# Mutating a minibinder against a cupin domain

The starting design is a 70-residue minibinder that pairs its first strand with a strand of the target, a cupin type-2 domain-containing protein from Pseudomonadota, and lays a helix across the adjoining sheet. All structures and binding effects here are computed rather than measured.

Target: MKTAQFEAIRLVLPANTEIPAHQVPGNITLHCLEGEVELDIAPTRIRLKADQWTYLDGGASHGVRAIVDTALLLTIFLDGRGASNSNL

Starting binder: MKEKIFMIRIFMEIIYDEEDNSYYLYRTVEAYGPDGERLYYDESYIKVDKNFTLRELYRILLEILKEVLQ

Binder residues F6, I8, I10, M12 and I14 form backbone hydrogen bonds with target V12, R10, A8, F6 and A4, respectively, and binder R9 makes a salt bridge with target E7. From the binder's helix, L54, L57, Y58, L61, L65 and L69 cover target F6, A8, R10, H31, L73 and F77.

Every mutation is in the binder. Each variant is compared with the parent sequence, meaning the best design up to that point.

## L61W

Helix residue L61 rests against target F6 and A8. With tryptophan here, the variant is far inferior by the score. No reliable binding pose emerges, possibly because the indole is too bulky to fit between helix and sheet.

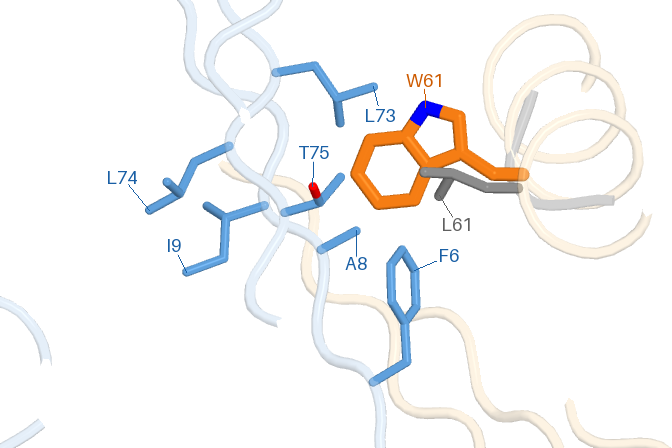
L61W laid onto the parent's pose, with the old side chain gray, the new one orange, and target residues including F6, A8 and L73 blue. Only one of the repeated predictions is pictured each time, with dashes for its possible hydrogen bonds; some don't hold up in repeat predictions, and the text doesn't count them.

## L54F

L54, early in the helix, touches target F77. Phenylalanine leaves the score about level and is not kept. The ring reaches target F6 as well, but binder F6 loses its packing against target V12, which may offset the gain.

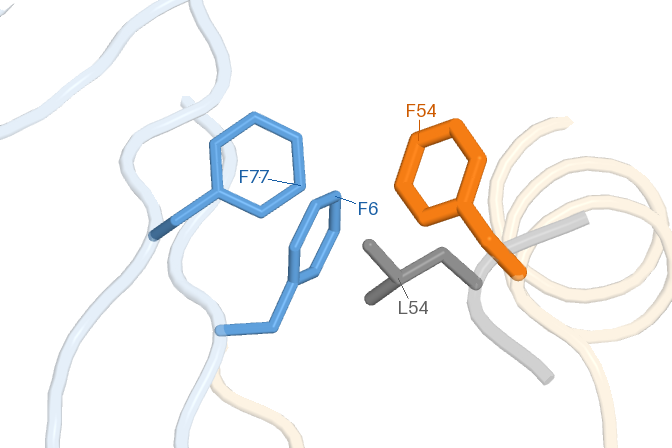
L54F with target F6 and F77.

## P34W

P34 sits in a loop with no lasting target contact. The tryptophan variant outperforms the parent sequence by a wide margin in silico and replaces it. W34 lies against target V12 and P14, probably burying nonpolar surface that proline could not reach. Binder E3 also gains a salt bridge to target R10.

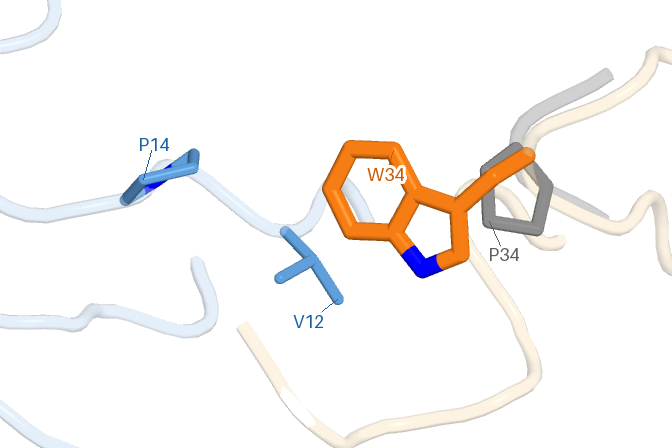
P34W with target V12 and P14.

## F6K, W34K, Y58L and L61I

Binder F6 touches target L11 and V12, W34 covers target V12 and P14, Y58 hydrogen-bonds to target H31, and L61 meets target A8 and L73. Changing all four gives a variant that underperforms badly in silico. It has no dependable pose; removing three aromatic rings plausibly strips away too much packing, though no single mutation can be blamed.

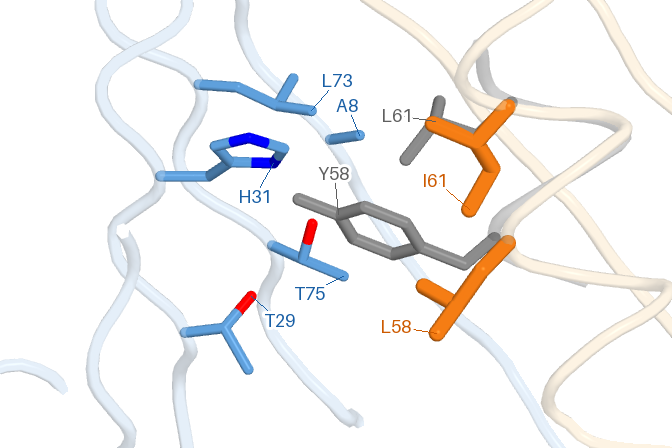
Y58L and L61I laid onto the parent's pose, near target A8, H31 and L73.

## I8E, F11L, E13W and L61R

On the binder's strand, I8 pairs with target R10, F11 touches target Q5, and E13 touches target T3 and Q5. Helix residue L61 meets target A8 and L73. By the score, this combination is much inferior. Its placement is uncertain, and putting charges at the packed positions 8 and 61 is one likely cost.

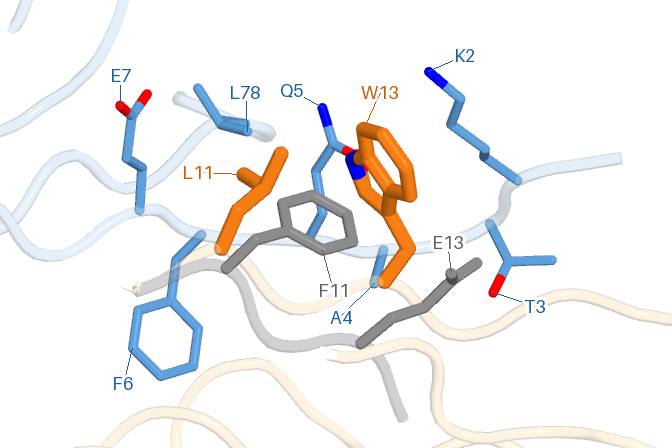
E13W and F11L near target T3, Q5 and E7.

## I15V

Strand residue I15 makes no consistent target contact. Valine performs much like the parent sequence in silico and is dropped. It only grazes target M1 and K2, suggesting that a methyl group matters little here.

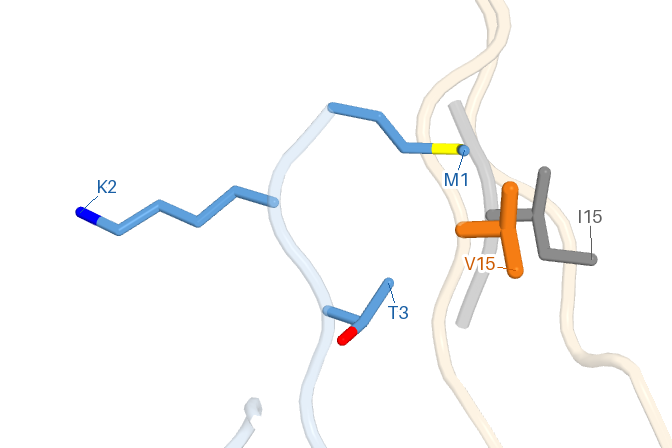
I15V with target M1, K2 and T3.

## F11E

Strand residue F11 leans on target Q5. Glutamate underperforms in silico. Its carboxylate lands near target E7, so repulsion is the likely reason, and the helix also loses some packing against target H31 and L73.

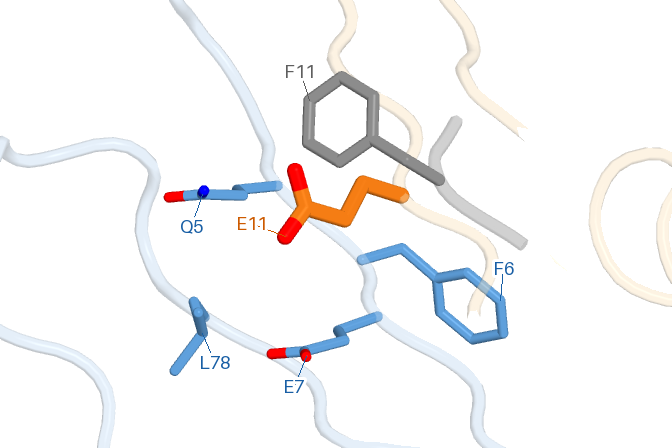
F11E near target Q5 and E7.

## F6K, M12L, F52P and L65I

Binder F6 touches target L11 and pairs with target V12, while M12 both pairs with and rests against target F6. Loop residue F52 has no stable target contact, and helix residue L65 meets target R10 and L73. This variant is superior by the score and becomes the parent sequence.

K6 and I65 preserve their predecessors' contacts, L12 keeps only the backbone pairing, and P52 stays off the target. Elsewhere, I14 gains packing against target A4, and binder K2 forms a salt bridge with target E34 despite lying near positive target R10, which loses its bridge to binder E3. The new contacts may explain the gain, but no mutation can be credited alone.

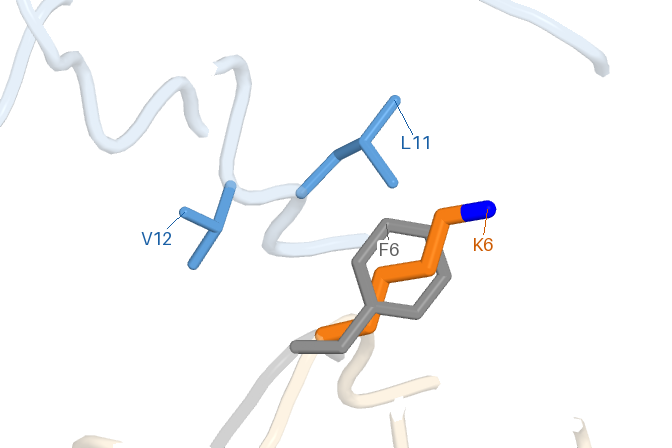
F6K with target L11 and V12.

## K2R, F11I, L12K and L61V

Binder K2 bridges to target E34, F11 touches target Q5, L12 pairs with target F6, and L61 sits on target A8. The variant underperforms heavily in silico. No trustworthy pose is found; a lysine beside the target's F6 ring and a helix-disfavoring valine at 61 could both contribute.

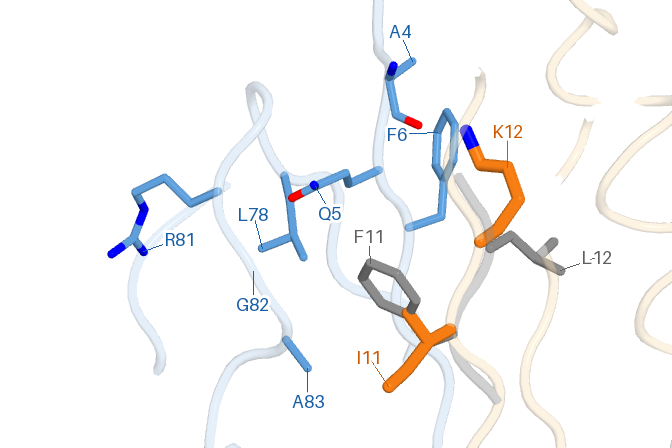
L12K and F11I laid onto the parent's pose, near target A4, Q5 and F6.

## E19Y

Loop residue E19 does not engage the target. Tyrosine is neither superior nor inferior by the score, so glutamate stays. The ring finds no partner on the target either, which probably explains the indifference.

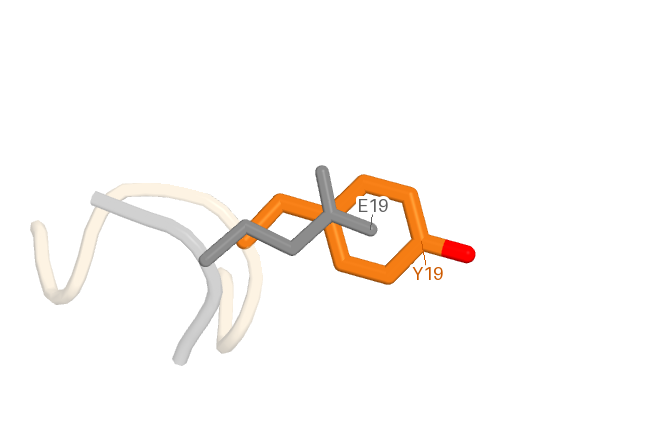
E19Y, with no target residue close enough to draw.

## I5Y, I15V, L61E and L62V

L61 rests on target A8. The other three make glancing contacts: I5 with target R10 and V12, I15 with target M1 and K2, and L62 with target L33 and L73. Together the mutations are inferior by the score. E61 still reaches target A8, but presumably pays for placing a charge in nonpolar surroundings. V62 falls out of contact, and the salt bridge to target E34 gives way to one between binder E3 and target R10.

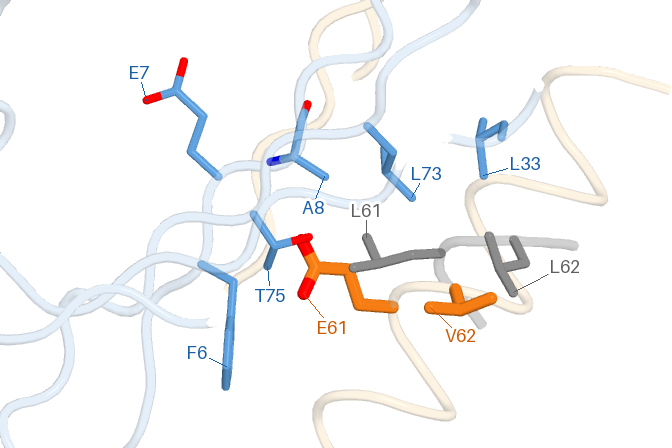
L61E and L62V near target A8, L33 and L73.

## K6N, M7Y, L54S and L61N

On the strand, K6 touches target L11 and V12, and M7 covers target I9 and L11. On the helix, L54 meets target F6 and F77, and L61 meets target A8. In silico, the variant underperforms severely. Y7 retains its packing, but N6 keeps only backbone pairing, and S54 and N61 scarcely reach their partners. Short polar side chains seem poor covers for this hydrophobic surface.

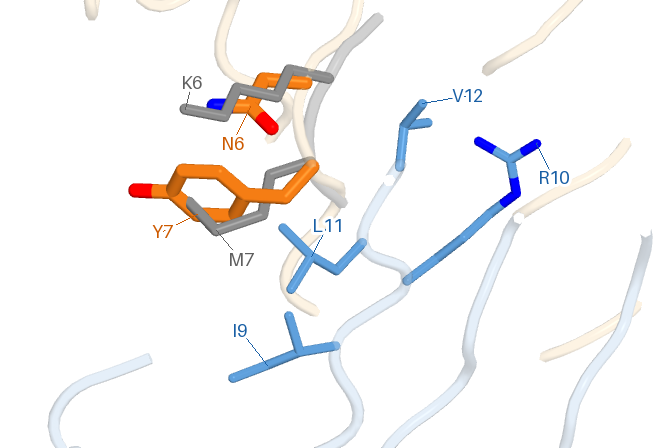
M7Y and K6N near target I9, L11 and V12.

## R9N

Strand residue R9 forms the salt bridge with target E7. This single mutation is far inferior by the score. N9 just brushes target A8, the pose shifts, and binder K2 loses its bridge to target E34. The long, positive arginine probably helps hold the paired strands in position.

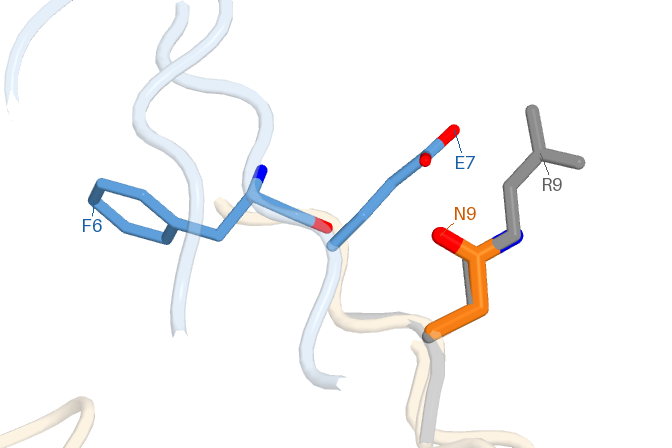
R9N near target F6 and E7, with the parent binder laid onto the new pose.

## I15V in the current parent sequence

I15 now lightly touches target M1 and K2. Valine again roughly ties by the score and is not adopted. It makes the same faint contacts, consistent with a peripheral position.

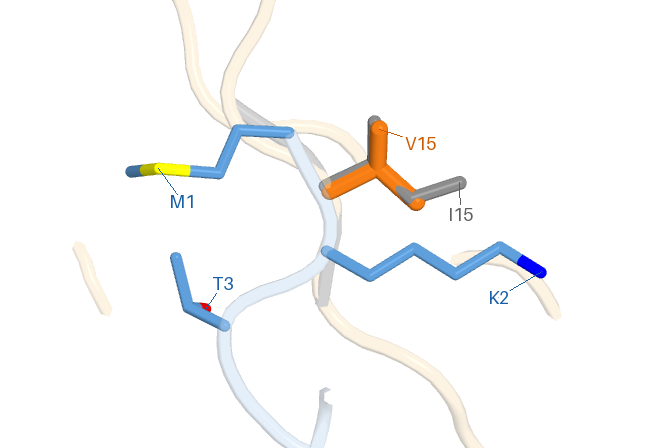
I15V beside target M1, K2 and T3.

## R9V, I10Q, L12A and L62I

R9 bridges to target E7, I10 and L12 pair with target A8 and F6, and L62 skims target L33 and L73. The result is greatly inferior by the score, with no convincing pose. Given R9N, losing the arginine may be enough, although the other mutations could add to the damage.

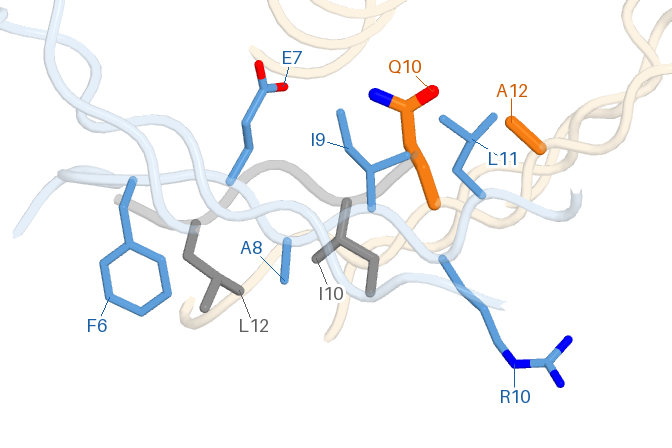
I10Q and L12A near target F6, E7 and A8.

## E13P, I14V, I15V and Y58L

E13 hydrogen-bonds to target Q5, I14 pairs with target A4, and I15 grazes target M1 and K2. Y58 hydrogen-bonds to target H31 and touches target L73. This set underperforms sharply in silico. P13 hardly reaches target Q5, V14 loses its pairing, and L58 lies against target W53 and F77 instead. Proline suits strands poorly and may loosen this end of the interface.

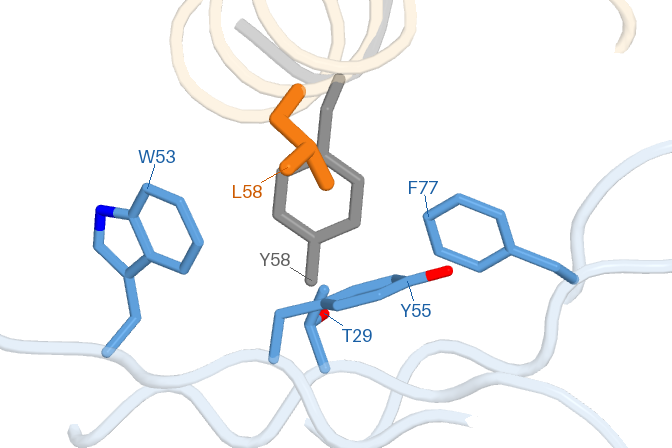
Y58L near target W53 and F77, with the parent binder laid onto the new pose.

## Y58L

Helix residue Y58 lies against target H31 and L73, hydrogen-bonding to the histidine. Leucine alone is inferior by the score. It holds no lasting target contact, and L54 loses its packing against target F6. Tyrosine's reach and hydroxyl both seem useful. The loss is smaller than in the previous variant, suggesting that the strand mutations there carry their own cost.

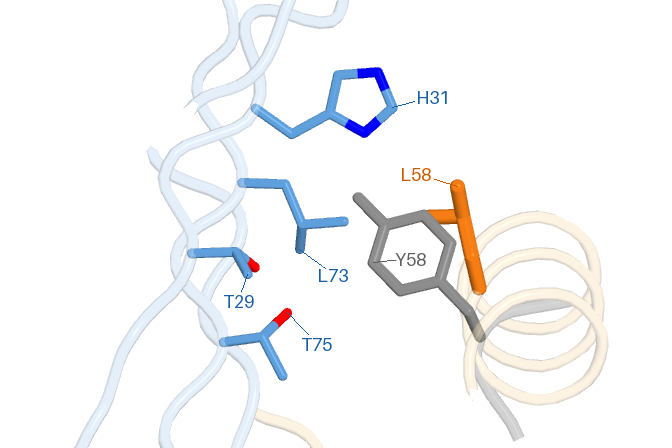
Y58L near target T29, H31, L73 and T75.

## The resulting design and what the target wants

The best design carries P34W plus F6K, M12L, F52P and L65I. It is far superior to the start by the score, and its interface is predicted with confidence.

Final binder: MKEKIKMIRIFLEIIYDEEDNSYYLYRTVEAYGWDGERLYYDESYIKVDKNPTLRELYRILLEIIKEVLQ

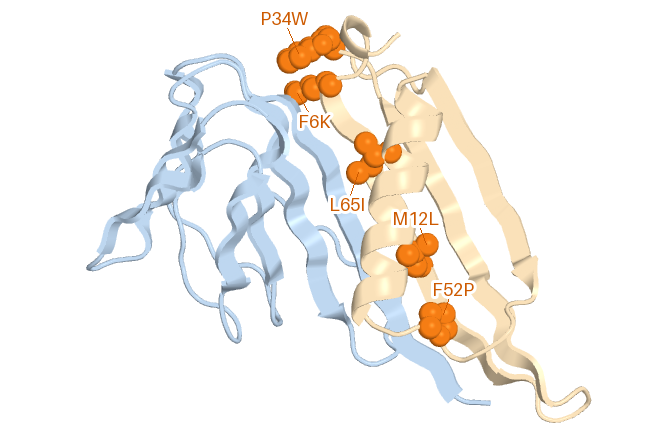
The final complex, with the target pale blue, the binder pale orange, and side chains that differ from the start as orange spheres.

The predictions favor a binder strand whose positions 6, 8, 10, 12 and 14 pair with the target backbone from V12 to A4, with arginine at 9 facing target E7. A large aromatic at loop position 34, covering target V12 and P14, gives the clearest predicted gain.

On the helix, they favor tyrosine at 58 for target H31, leucine at 61 over target A8, and hydrophobic side chains at 54 and 65. Every variant replacing L61 underperforms, although only tryptophan is tested alone. Binder positions 15 and 19 are indifferent to the mutations tried.

For predicted binding, avoid a negative charge at 11, tryptophan at 61, and the loss of R9 or Y58. The combined mutations also argue, less firmly, against proline in the pairing strand and polar residues on the helix's contact face.